# Changes to an antibody Fv against putative tRNA (cytidine(34)-2'-O)-methyltransferase

Target sequence: MPQIVLVNPQIPPNTGNIARTCAATGTELHLVGPLGFEISDRYLKRAGLDYWPYVKFHYHDSIEVFQSVQKQRGGRCLGFSVRGDFNYINFEFQADDWLLFGSETAGLPAATLSTCDSTLYIPMYEPGVRSLNLSVSVAIGLFECRRQLGYLQ

Starting heavy chain (HC) and light chain (LC), each numbered sequentially: VH: EVKLEESGGGLVQAGGSMKLSCVASGFTFSKAYMNWVRQSPEKGLEWVAEILSKAYGYATHYAESVKGRFSISRDDSRSTVYLQMNNLRAEDTGIYYCTRPRTLFSPGNYYWGQGTSVTVSS VL: DIVLTQSPASLAVSPGQRATISCRPSESITSFIFNDFNWFQQKPGQPPKLLIYAASTLLSGVPARFTGSGSGTDFSLNIHPMEEDDIAMYFCQQLSSDPITFGGGTKLEIK

Co-folded model of the target and the binder:
């Protein structure tokens, strides 16, 4: 099962939308701090976010803490970046891949990208549009990975 | 070291107004949800109001007993939360605590100030 | 609103014996991630002090004689052995659902 990793997310609705996608697909969601926000059960209930109990949710205080956990579990770290080396549709995904996405404002830190096993991009037609919304990018990457691995059957 | 210091309490006539302040230190205030909780002998501990962080648009919520009369606000540059209390009633008498309730990522971090006393006379 | 009914309202216990305080919510306490149910101790002239969070997790620095248990609609705080330093008011709290609510309190005394 591929895992989704959000590094330094800053915008609560994007994380909420990604959490819904992860819950619906049975995908682990990992948040890597520092975050731009805090979360409470009362907020989730107040907002009617009743899918949160189905989210396989993990929180890591820092990128170093996450990398220690990932090294222990294995799998490849695949960083999504507009300057990634491979078009995501041409990359062969594996079931234990970790799909890393950066903050809404800065993307993945350069240091994090340099430690990834591979870096991937989502091709963009219009050069004036620099990036997609974080939740959209996650959905695109996750569902291509799931298509390749036969989880959409 | 986390510290919450309330001020602004005292004696006020029914129908009057009062503004409480709470200065915070020892944590990242701008990301925190802040609450006011009051305590009286008659009603015990009651949650009064909540203000969320900037990431949530500073959304506010109020207990039904104070809705329309109380207003919570914050100034992140001063690490301060306020409670404006209008049209005060005898039942608003109590000790008012500024609190930072625990969050998903900090479950043991529930902080209370020392409280400021509010007495509403008839 | 979830009403938290504490019992007894007052309890006197001999030193070395067991004190048991009950808290019963009007609705089952469920959370998305943690059971957001807490126990507080309050001594005269002081704010409430957290003892136990997540129903049963003891806060660092709180003596092991305090034990929290329960789920759903039935929660309890046990103190064994009872000591003079434990004379205080005790409150339960839920913060899983809006609004945050507290129990009415239990006064614990030495017999």

All structures and binding effects here were predicted by a model, so experiments might show something different.

## Design 1: HC Lys31 to Ile

Changing HC Lys31 to Ile in CDR-H1 was predicted to be helpful, and this design replaced the start as the running best. Lysine had touched target Gly36 and hydrogen-bonded to the backbone of target Leu35. Isoleucine gave up that bond but lay along target Gly36, Phe37 and Glu38, suggesting that a branched hydrophobic side chain suited this loop. Other contacts shifted too: HC Arg102 gained a salt bridge to target Asp41, while CDR-H2 lost some packing.

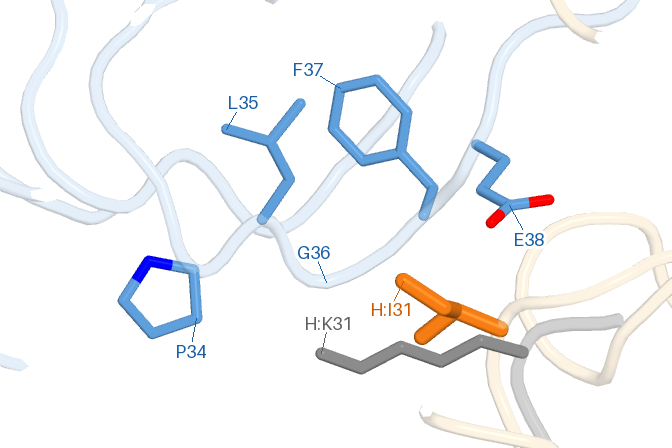
HC Lys31 (gray) to Ile (orange) is shown with target Pro34 through Glu38 (blue). Here and below, any dashes link polar atoms that lie close in one sampled model; the text follows the consensus of the predictions, so the two can differ.

## Design 2: HC Leu104 to Phe and LC Ile100 to Arg

Together, HC Leu104 to Phe and LC Ile100 to Arg were predicted to be very harmful. In CDR-H3, phenylalanine reached target Leu44 but lost leucine's contact with target Trp52 and its backbone hydrogen bond to target Ile39. In CDR-L3, isoleucine had rested against target Arg42, which the new arginine only grazed. Charge repulsion or a displaced backbone could each have contributed.

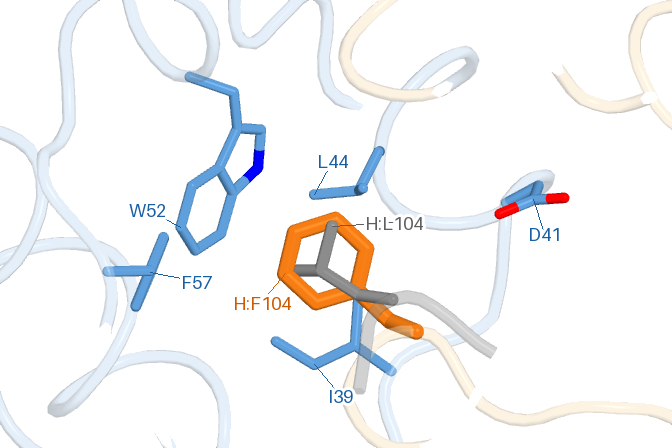
HC Leu104 to Phe is shown with target Ile39, Leu44, Trp52 and Phe57.

## Design 3: HC Ala55 to Leu

HC Ala55 to Leu, in CDR-H2, was predicted to be strongly harmful. Leucine kept alanine's contact with target Pro12 and added target Phe37, while LC Ser96 lost a hydrogen bond to target Lys45. These modest shifts did not explain so large a setback.

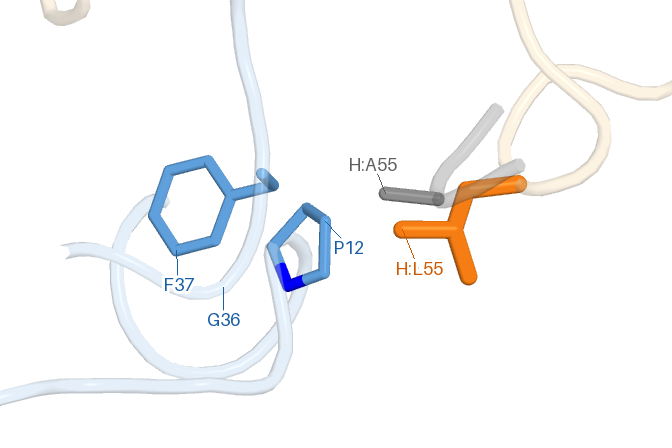
HC Ala55 to Leu appears beside target Pro12, Gly36 and Phe37.

## Design 4: HC Ser53 to Gly and LC Ser31 to Gly

The pairing of HC Ser53 to Gly in CDR-H2 with LC Ser31 to Gly in CDR-L1 was predicted to be helpful, and both changes entered the running best. Neither serine had held a lasting contact, and of the glycines only LC Gly31 brushed the target, at Asp41 and Lys45.

Elsewhere, HC Tyr56 regained its packing against target Phe37 and Glu38, and the backbone of HC Tyr33 bonded to that glutamate, although losses included the HC Arg102 salt bridge. Glycine permits unusual backbone angles, so it may have let neighboring residues settle better.

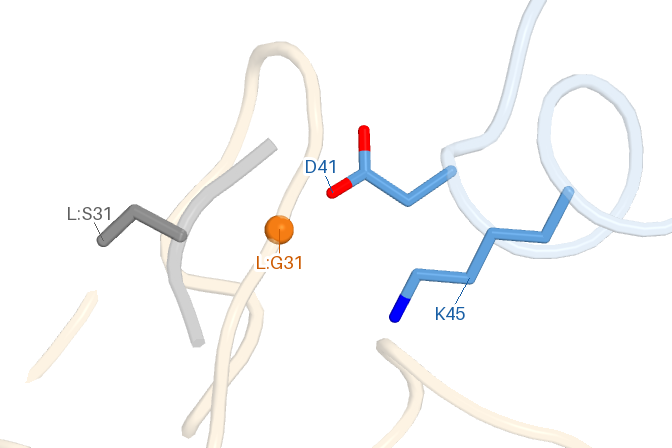
LC Ser31 to Gly is shown near target Asp41 and Lys45, with the old binder overlaid on the new pose.

## Design 5: LC Leu95 to Met and LC Asp98 to Thr

In CDR-L3, LC Leu95 to Met combined with LC Asp98 to Thr was predicted to be very harmful. Methionine preserved the backbone hydrogen bond to target Arg42. Threonine, however, replaced aspartate's salt bridges to target Arg42 and Arg46 with a hydrogen bond to the former, and the loop lost its bonds to target Lys45. Removing a negative charge beside this basic helix was the likelier cause, though it was not tested alone.

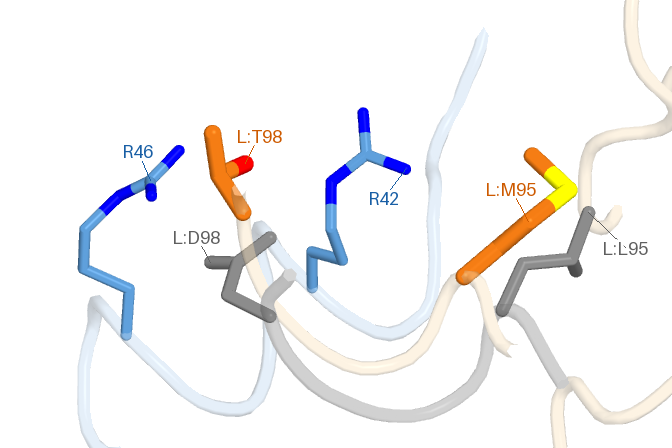
LC Asp98 to Thr and LC Leu95 to Met appear with target Arg42 and Arg46.

## Design 6: LC Leu95 to Glu

LC Leu95 to Glu was predicted to be harmless but no improvement, so the running best stood. Leucine's backbone bond to target Arg42 gave way to a glancing contact, with no salt bridge. LC Ser96 gained a hydrogen bond to target Lys45, while HC Tyr33 lost one to target Glu38. Simply placing an acid near arginine was apparently not enough.

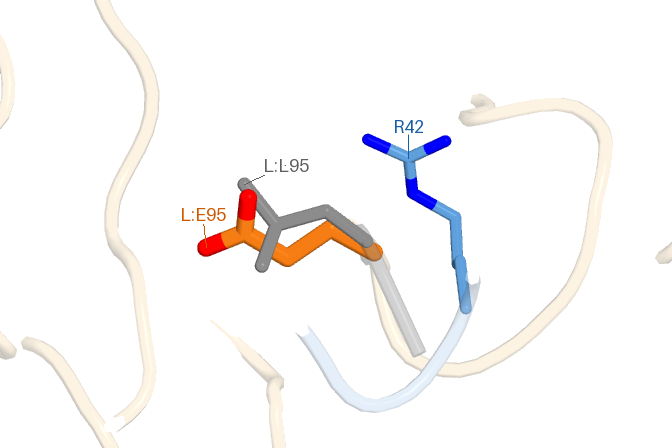
LC Leu95 to Glu is shown beside target Arg42.

## Design 7: LC Thr30 to Lys

The prediction for LC Thr30 to Lys, in CDR-L1, was neutral, and the change was not kept. Both residues bonded to target Lys45 through their own backbone, which probably made the side chain's identity unimportant.

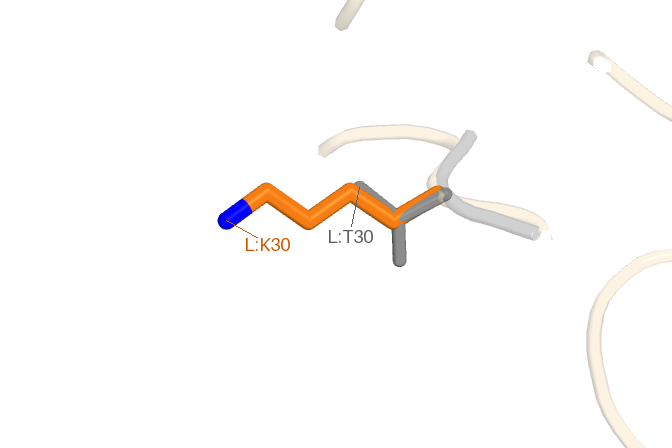
LC Thr30 to Lys is shown with no target residue close enough to draw.

## Design 8: HC Tyr56 to Asn

Changing HC Tyr56 to Asn in CDR-H2 was predicted to be harmful. Tyrosine had nestled against target Pro12, Phe37, Glu38 and Tyr43 and hydrogen-bonded to the glutamate's backbone. Asparagine only skimmed target Glu38 and Tyr43. It could supply a polar group, but seemingly lacked the ring's reach and broad surface.

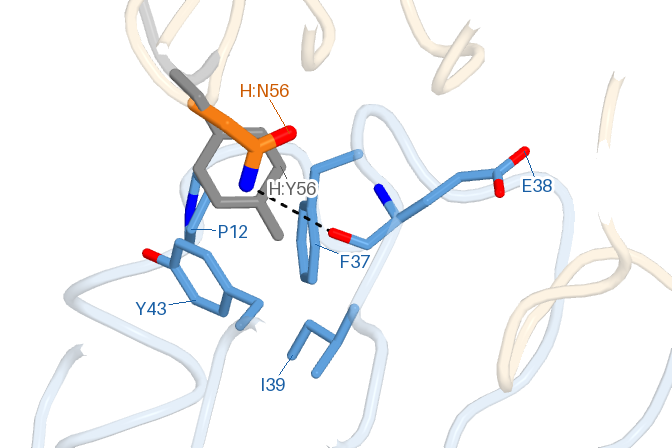
HC Tyr56 to Asn appears among target Pro12, Phe37, Glu38 and Tyr43.

## Design 9: HC Glu50 to Asp and LC Gly31 to Tyr

HC Glu50 to Asp with LC Gly31 to Tyr was predicted to be harmless, roughly matching the running best without replacing it. The shorter acid in CDR-H2 retained the salt bridges to target Arg42 and Arg46, suggesting that charge mattered more than length. Tyrosine, like glycine, made only faint contact with target Asp41 and Lys45.

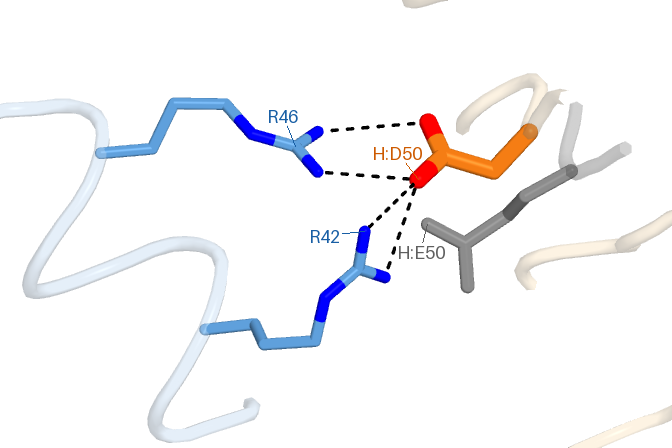
HC Glu50 to Asp is shown with target Arg42 and Arg46.

## Design 10: LC Ser97 to Thr

Predicted to be neutral, LC Ser97 to Thr in CDR-L3 was not carried forward. Both side chains bear a hydroxyl, and both hydrogen-bonded to target Lys45. The extra methyl group found no new contact.

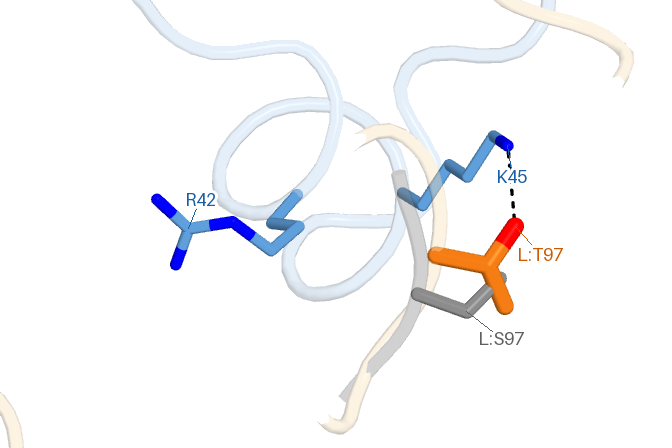
LC Ser97 to Thr appears near target Arg42 and Lys45.

## Design 11: HC Ile31 to Lys and LC Phe32 to Asp

Reverting HC Ile31 to Lys while changing LC Phe32 to Asp was predicted to be severely harmful. Lysine recovered its bond to the backbone of target Leu35. In CDR-L1, phenylalanine had covered target Leu44, Lys45, Leu49, Asp50, Trp52 and Pro53, whereas aspartate scarcely reached the proline. That loop's backbone bonds to target Asp41 also disappeared. A small acid probably suited this largely hydrophobic patch poorly, though undoing the earlier helpful change may have added to the cost.

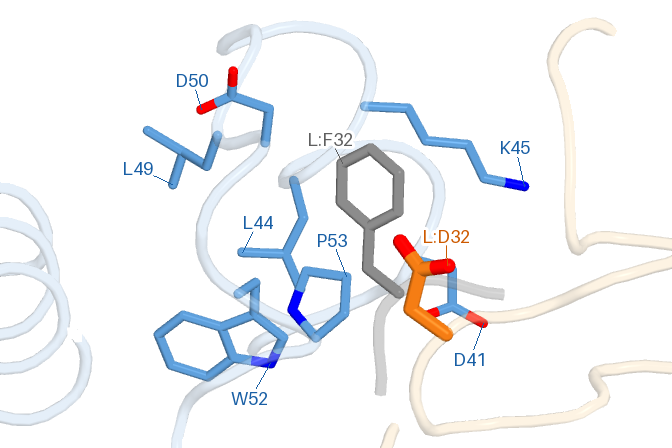
LC Phe32 to Asp is shown with target Asp41, Leu44, Leu49, Trp52 and Pro53.

## Design 12: LC Phe32 to Asn and LC Asp98 to Glu

A harmful effect was predicted for LC Phe32 to Asn together with LC Asp98 to Glu. Glutamate kept the salt bridges to target Arg42 and Arg46. Asparagine lost nearly all of the ring's packing, retaining a trace of contact with target Pro53, and nearby backbone bonds to target Asp41 and Lys45 were lost. This pointed to the missing ring as the problem, even with an uncharged replacement.

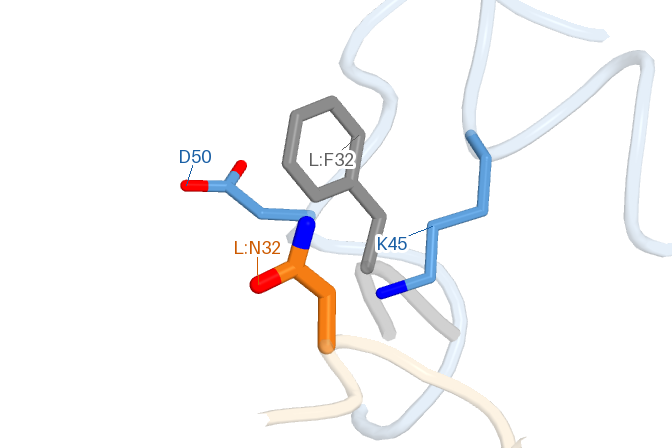
LC Phe32 to Asn appears near target Lys45 and Asp50, with the old binder overlaid on the new pose.

## Design 13: HC Tyr33 to Phe and LC Phe32 to Trp

HC Tyr33 to Phe and LC Phe32 to Trp were jointly predicted to be helpful, giving a new running best. In CDR-H1, phenylalanine lost the hydroxyl's hydrogen bond to target Glu38, kept the backbone bond and packing there, and added contact with target Ser40. Tryptophan covered the same patch as LC Phe32, except for target Trp52. Its larger ring may have fitted that surface more closely, but the contacts did not reveal which change helped.

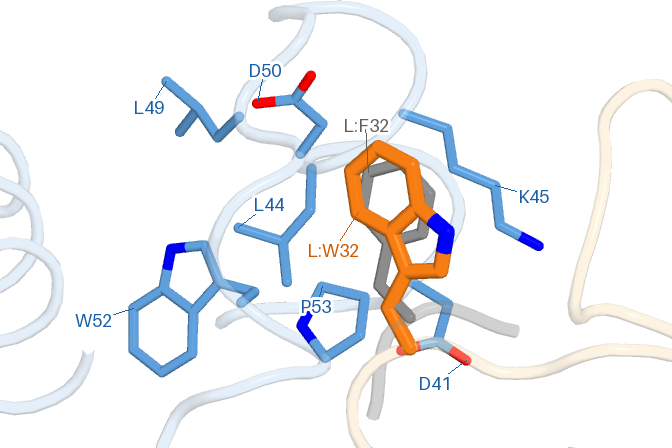
LC Phe32 to Trp is shown among target Leu44, Lys45, Leu49, Asp50, Trp52 and Pro53.

## Design 14: HC Tyr56 to Trp and LC Ile33 to Thr

Combining HC Tyr56 to Trp with LC Ile33 to Thr was predicted to be very harmful. Tryptophan retained most of tyrosine's contacts but lost target Phe37. In CDR-L1, threonine exchanged isoleucine's packing against target Leu44 and Trp52 for an added hydrogen bond to target Asp41. The new bond plausibly failed to repay the hydrophobic contact lost at one or both sites.

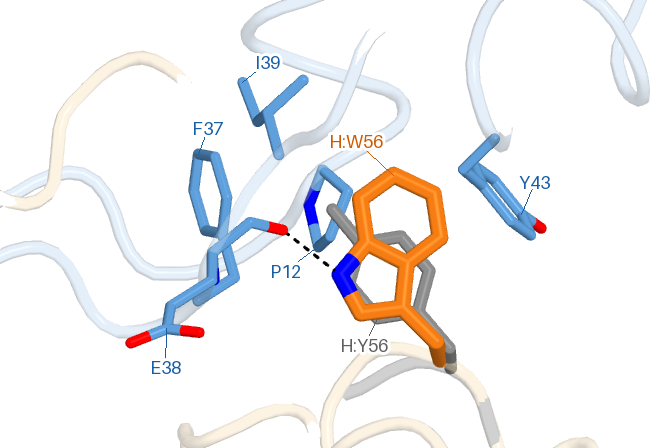
HC Tyr56 to Trp appears with target Pro12, Phe37, Glu38 and Tyr43.

## Design 15: HC Ile31 to His and LC Trp32 to Phe

HC Ile31 to His, alongside LC Trp32 to Phe, was predicted to be harmful. Histidine touched target Gly36 but lost isoleucine's contacts with target Phe37 and Glu38. Phenylalanine held tryptophan's contacts and regained target Trp52, while CDR-H3 and CDR-L3 lost some contact. Poorer packing by histidine, the smaller LC ring, or both could have been responsible.

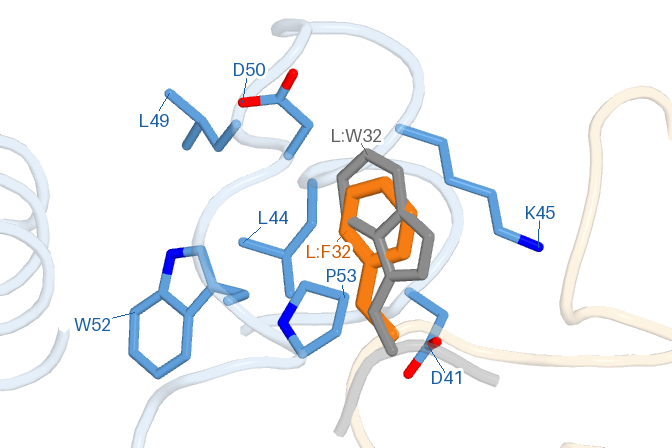
LC Trp32 to Phe is shown with target Leu44, Lys45, Leu49, Asp50, Trp52 and Pro53.

## The overall best design

Design 13 finished as the best and was predicted to be far better than the start. It carried HC Lys31 to Ile, HC Tyr33 to Phe, HC Ser53 to Gly, LC Ser31 to Gly and LC Phe32 to Trp, and its interface was modelled with confidence.

Final sequences: VH: EVKLEESGGGLVQAGGSMKLSCVASGFTFSIAFMNWVRQSPEKGLEWVAEILGKAYGYATHYAESVKGRFSISRDDSRSTVYLQMNNLRAEDTGIYYCTRPRTLFSPGNYYWGQGTSVTVSS VL: DIVLTQSPASLAVSPGQRATISCRPSESITGWIFNDFNWFQQKPGQPPKLLIYAASTLLSGVPARFTGSGSGTDFSLNIHPMEEDDIAMYFCQQLSSDPITFGGGTKLEIK

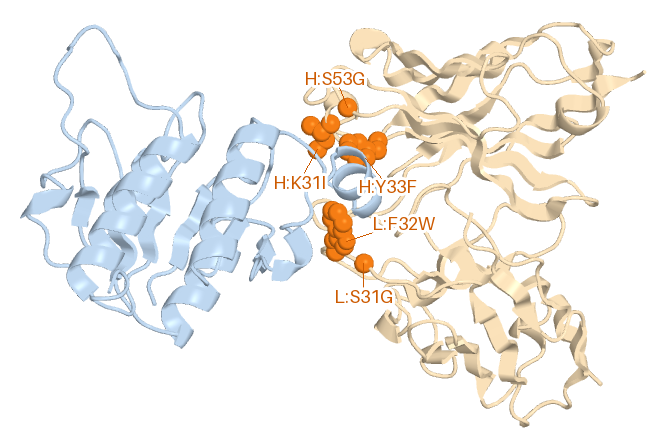
The final complex is shown with the target pale blue, the binder pale orange and the changed side chains as orange spheres.

## What the target wanted from a binder

The predictions favored an aromatic ring at LC 32 and a hydrophobic isoleucine at LC 33, together covering the target patch around Leu44, Leu49, Trp52 and Pro53. Along the target loop from Gly36 to Ser40, they favored HC Ile31, an aromatic at HC 33 and HC Tyr56. Acids at HC 50 and LC 98 paired with target Arg42 and Arg46, with either acid length preserving the salt bridges. HC Phe105 lay against hydrophobic target residues and HC Arg100 paired with target Glu38, though neither was varied.

Glycines at HC 53 and LC 31 were favored as a pair, while LC 30, 95 and 97 tolerated the single changes tried without benefit. The clearest changes to avoid were leucine at HC 55 and asparagine at HC 56, each predicted to be harmful alone. Paired changes gave less certain warnings against small polar residues at LC 32 or 33, histidine at HC 31, loss of the LC 98 charge, arginine at LC 100, and bulkier aromatics at HC 56 or 104.